# Shaping a nanobody against a YlxR domain protein

The target is a YlxR domain-containing protein from Chloroflexota, possibly a single domain of it.

Target sequence: MSKAKRKRSGVKHVPMRTCIGTRTQHPKRDMIRLIRTDDGHIVIDLTGKRSGSRGAYLSKSRAAAEQAIKYKRLEAEFGQPVLKEDEEAILAFFSQFD

Starting nanobody (VHH): EVQLVESGGGLVQPGGSLRLSCAASGFDFNYSVLSWVRQAPGKGLEWIGRITFDGSTDYNPSLKSLVTISRDNSKNTLYLQMNSLRAEDTATYYCARSATFNLYVIPGNLGDLDVWGQGTTVTVSS

All structures and binding effects described here are computed predictions, not laboratory measurements. Residues are numbered sequentially along each chain, without an antibody numbering scheme.

The starting binder lays CDR3 along a target strand and the adjoining loop, where its Phe101 and Ala99 form backbone hydrogen bonds with target Ile44 and Leu46. Binder Tyr31 and Phe53 rest on a target helix around Phe93, while binder Asp112 forms a salt bridge with target Arg50. Each step edits the baseline, meaning the best binder so far.

## CDR3 and CDR2 across the target's surface

Q: Phe101 in CDR3 lies against target Ile44, Leu46, Ala89 and Phe93. What does F101P do?

A: It is predicted to weaken binding greatly, and the binder cannot be placed reliably. Proline lacks both an aromatic ring and a backbone NH, so packing and strand pairing probably suffer together.

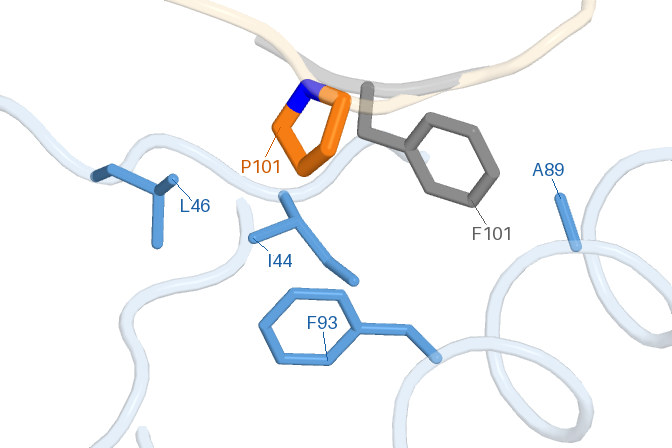
F101P is shown with the old side chain in gray, the new one in orange, and target Ile44, Leu46, Ala89 and Phe93 in blue. The close-ups each come from a single predicted structure, whose polar contacts are dashed; the description keeps to bonds found in a majority of the models.

Q: In CDR3, Leu103 touches target Glu88 and Ala89, and Asp114 hydrogen-bonds to target Thr47. How do L103F and D114T fare together?

A: The pair comes out behind in the prediction. Its placement is uncertain, and neither the bulkier ring nor the lost charge can be singled out.

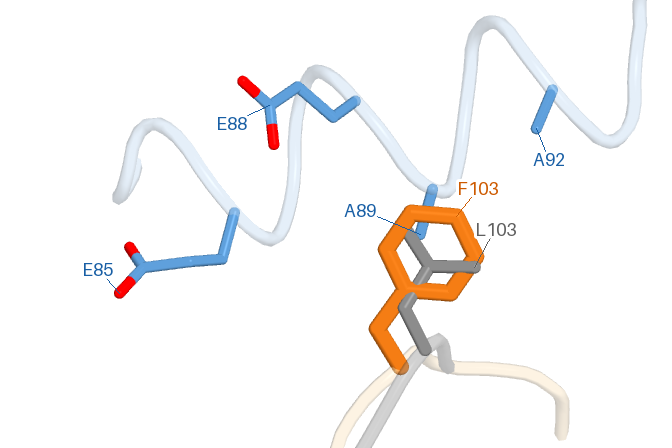
L103F appears beside target Glu85, Glu88, Ala89 and Ala92.

Q: Phe53 in CDR2 leans on target Phe93. What follows from F53D?

A: The variant is far less likely to bind, by the model. No dependable arrangement emerges, but a charged carboxylate is presumably a poor partner for an aromatic surface.

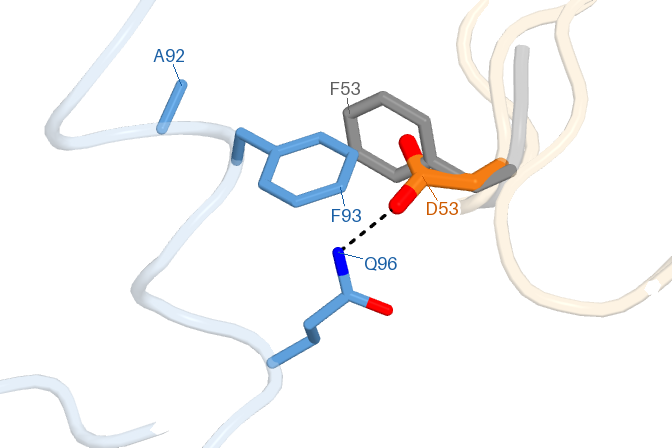
F53D is drawn with target Ala92, Phe93 and Gln96.

Q: What if D114Y alone replaces the aspartate bonded to target Thr47?

A: This is predicted to destabilize the complex severely, leaving the new contacts uncertain. Tyrosine may be too bulky, or the negative charge may matter beside this basic target loop. The starting design remains the baseline.

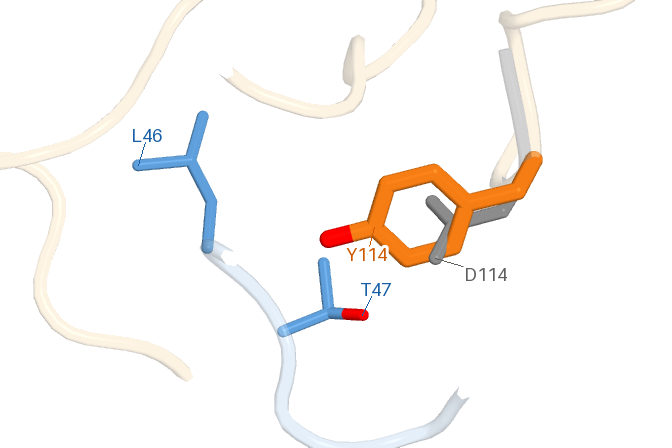
D114Y is overlaid on the earlier design's pose, near target Leu46 and Thr47.

## Around the target's Phe93

Q: Tyr31 in CDR1 meets target Phe93, Gln96 and Phe97. How does Y31L compare?

A: It comes out ahead in the prediction and joins the baseline. Leucine touches the same residues, so the contacts alone do not explain the gain. A smaller, wholly nonpolar side chain may fit the target's rings better.

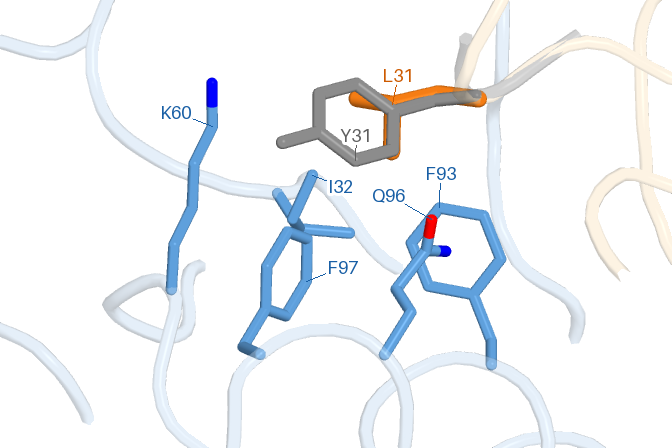
Y31L sits among target Ile32, Lys60, Phe93, Gln96 and Phe97.

Q: On this baseline, binder Phe101 still pairs with target Ile44 and covers the neighboring hydrophobic patch. What does F101P do here?

A: Binding is again predicted to weaken sharply, with no trustworthy placement. Binder Leu31 apparently cannot make up for the missing ring and backbone donor.

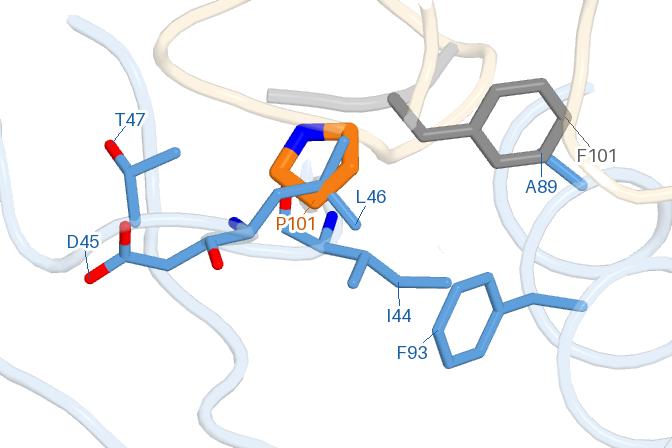
F101P is overlaid on the earlier design's pose, with target Ile44 through Thr47, Ala89 and Phe93.

Q: Binder Phe53 now contacts target Ala92 as well as Phe93. What happens with F53V?

A: The variant falls far behind in the prediction. Valine keeps Phe93 but loses Ala92. Taken with the aspartate result, this suggests that the position needs reach as well as hydrophobicity.

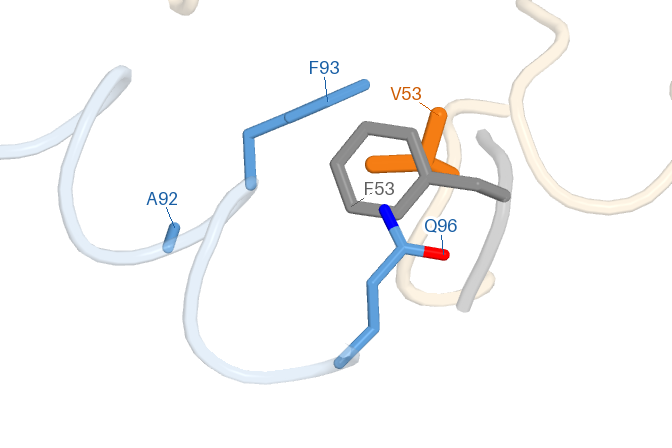
F53V faces target Ala92, Phe93 and Gln96.

Q: Asn30 in CDR1 grazes target Gln96, while binder Phe101 spans target Ile44, Leu46, Ala89 and Phe93. What about N30I with F101V?

A: Together they are predicted to destabilize the complex greatly. Ile30 still only grazes Gln96, and Val101 keeps the backbone bond but loses Ala89. Elsewhere, binder Leu31 and Leu103 lose target Gln96 and Glu88 respectively, and binder Ala99 loses a backbone bond to target Thr47. The missing ring is a plausible cause, though the edits are not tested separately.

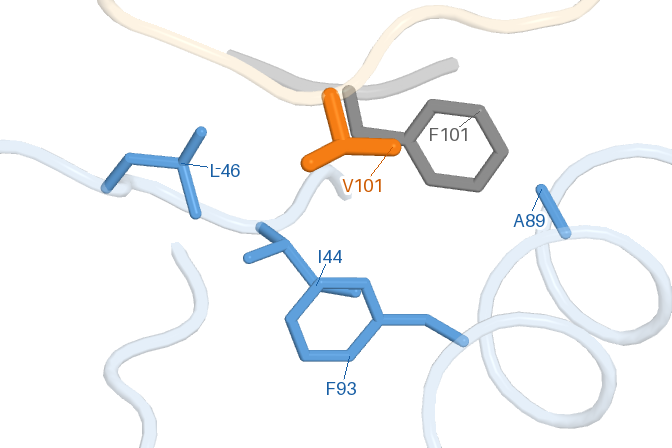
F101V is shown against target Ile44, Leu46, Ala89 and Phe93.

## CDR3 beside the target's acidic residues

Q: Tyr104 in CDR3 rests on target His41. What is the effect of Y104R?

A: It is predicted to strengthen binding and is carried forward. Arginine keeps His41 and adds a salt bridge to target Asp39. That charge pairing probably outweighs the hydrogen bonds to target Thr47 that binder Ala99 and Asp114 give up.

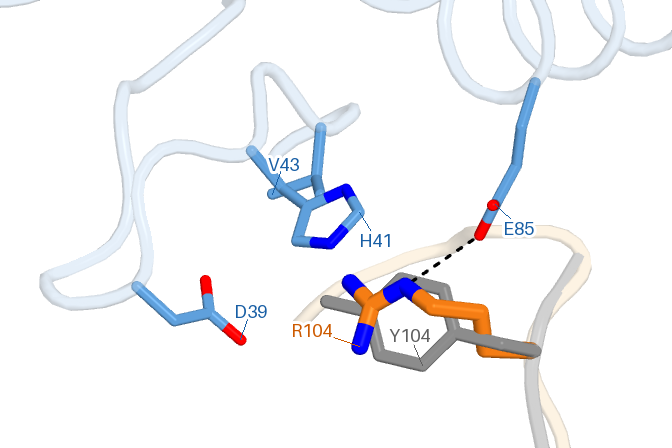
Y104R appears with target Asp39, His41, Val43 and Glu85.

Q: Binder Leu103 sits against the target helix at Glu88 and Ala89. How does L103Y fare?

A: By the model, this variant is much less likely to bind. Tyrosine keeps both neighbors and the bonds to target Thr47 return, while binder Phe53 loses a contact with target Gln96. These shifts hardly explain so large a drop, though an aromatic ring may fit poorly here, consistent with the earlier pair containing L103F.

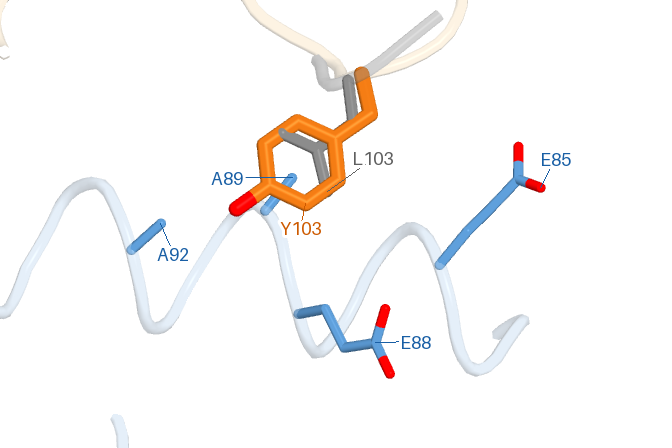
L103Y lies alongside target Glu85, Glu88, Ala89 and Ala92.

## CDR3 along the target's strand and loop

Q: Binder Ala99 holds target Leu46 through a backbone hydrogen bond. What does A99S change?

A: The prediction is about level, so alanine stays. Serine keeps that bond and adds one to target Arg50, while binder Phe53 slips off target Gln96. The extra hydrogen bond may do little more than replace one with water.

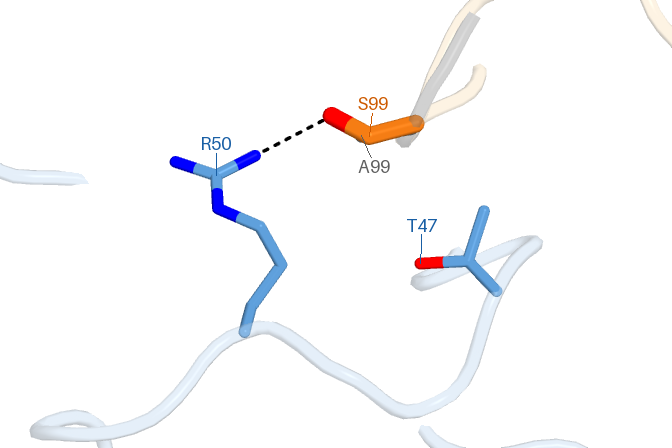
A99S is drawn near target Thr47 and Arg50.

Q: Ser98 in CDR3 only brushes target Leu46 and Thr47. What comes of S98F?

A: Predicted binding is essentially unchanged, and the edit is not kept. The ring merely skims Leu46, and binder Asn102 loses contact with target Val43. The added bulk seems to find little to cover.

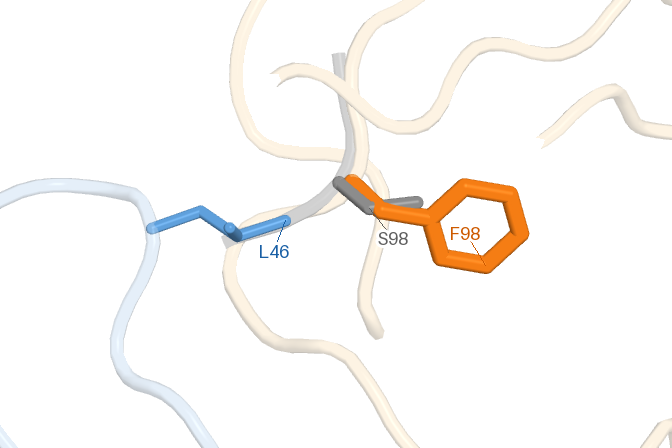
S98F is shown next to target Leu46.

Q: In CDR3, Arg97 contacts target Thr47 and Asn102 contacts target Val43. How do R97N and N102S do together?

A: They are predicted to stabilize the complex, and both enter the baseline. Asn97 scarcely reaches Thr47, while Ser102 stays on Val43. Removing a positive charge may help, since Arg97 lies near target Lys49 in the starting design, but neither edit can be credited alone.

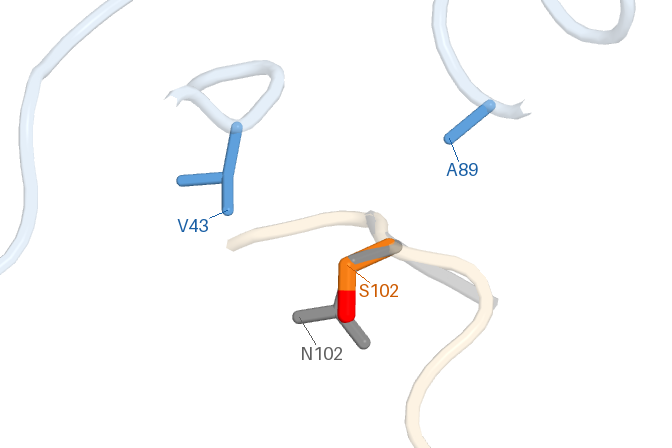
N102S appears with target Val43 and Ala89.

## The hydrophobic patch and its borders

Q: Binder Phe101 bridges the target's Ile44 and Leu46 and its helical Ala89 and Phe93. What happens with F101L?

A: It comes out far behind in the prediction. Leucine keeps the backbone bond but, like valine, misses Ala89, and binder Ser102 loses target Val43. New contacts elsewhere with target Thr47 and Lys49 do not compensate. The full ring is probably needed to fill the space between strand and helix.

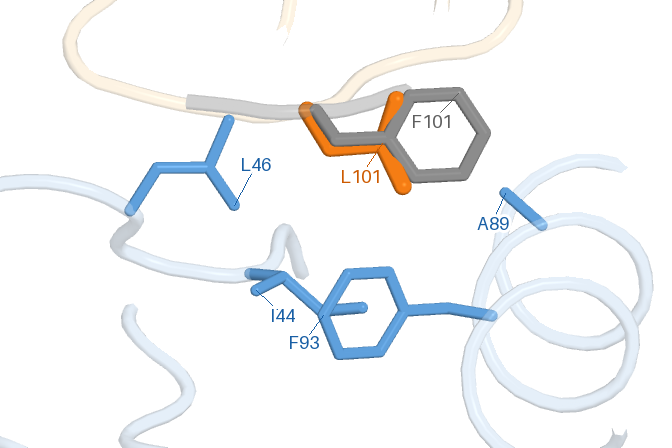
F101L is set among target Ile44, Leu46, Ala89 and Phe93.

Q: Binder Leu31 nestles against target Phe93, Gln96 and Phe97. What does L31D do?

A: It is predicted to weaken binding. Aspartate keeps Phe93 and gains a salt bridge with target Lys60, but loses Gln96 and Phe97. Nonpolar coverage appears to be worth more here than a charge pair.

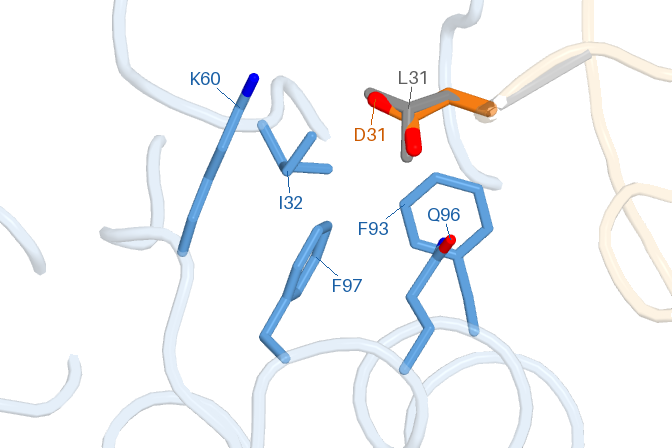
L31D is drawn with target Ile32, Lys60, Phe93, Gln96 and Phe97.

Q: Binder Ala99 pairs its backbone with target Leu46. How does A99L compare?

A: By the model, binding is about as likely as before, and the baseline stands. Leucine retains the bond and reaches target Thr47 and Lys49, polar neighbors that may offer a nonpolar side chain little reward.

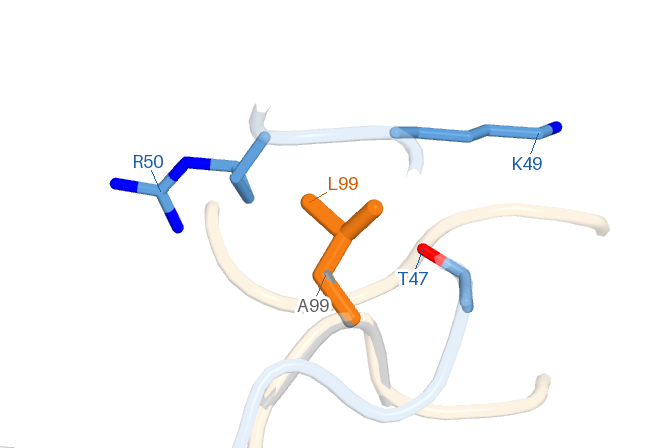
A99L sits near target Thr47, Lys49 and Arg50.

Q: Binder Asn30 lightly touches target Gln96, and binder Ala99 bonds to target Leu46. What about N30G with A99N?

A: The pair comes out roughly even in the prediction and is not adopted. Gly30 remains at the fringe, while Asn99 keeps the Leu46 bond and adds hydrogen bonding to target Thr47. Position 99 seems to work mainly through its backbone.

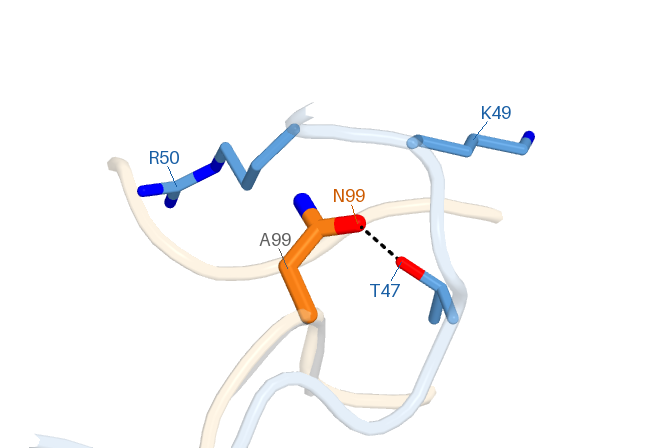
A99N is shown beside target Thr47, Lys49 and Arg50.

## The whole interface

The best design carries Y31L, R97N, N102S and Y104R, and comes out far ahead of the start in the prediction, with a confidently modelled interface.

Final sequence: EVQLVESGGGLVQPGGSLRLSCAASGFDFNLSVLSWVRQAPGKGLEWIGRITFDGSTDYNPSLKSLVTISRDNSKNTLYLQMNSLRAEDTATYYCANSATFSLRVIPGNLGDLDVWGQGTTVTVSS

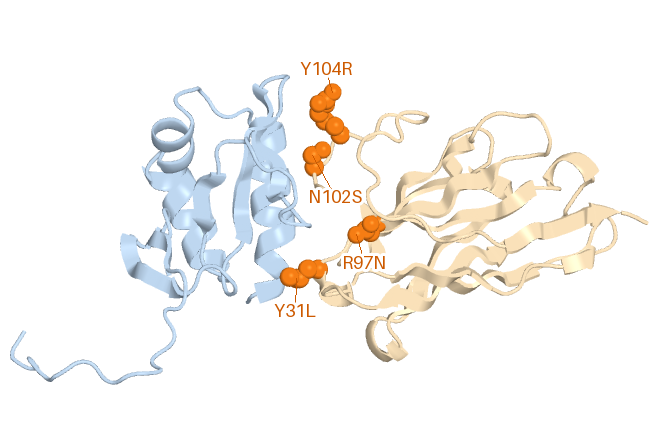
The final complex shows the target in pale blue and the binder in pale orange, with side chains that differ from the start as orange spheres.

The predictions favor a binder that pairs its CDR3 backbone with target Ile44 and Leu46 and covers the hydrophobic surface around target Phe93. They prefer phenylalanine at binder positions 101 and 53, and leucine over tyrosine at 31 and 103.

Around that core, they favor complementary charges. In the final model, binder Arg104 pairs with target Asp39 and also touches His41 and Glu85, while binder Asp112 and Asp114 pair with target Arg50 and Lys49. Binder Asn97 and Ser102 are supported only as a pair, and positions 98 and 99 tolerate the replacements tried.

The edits to avoid, by the model, are proline or a smaller aliphatic side chain at 101, valine or aspartate at 53, aspartate at 31, and tyrosine at 103 or 114.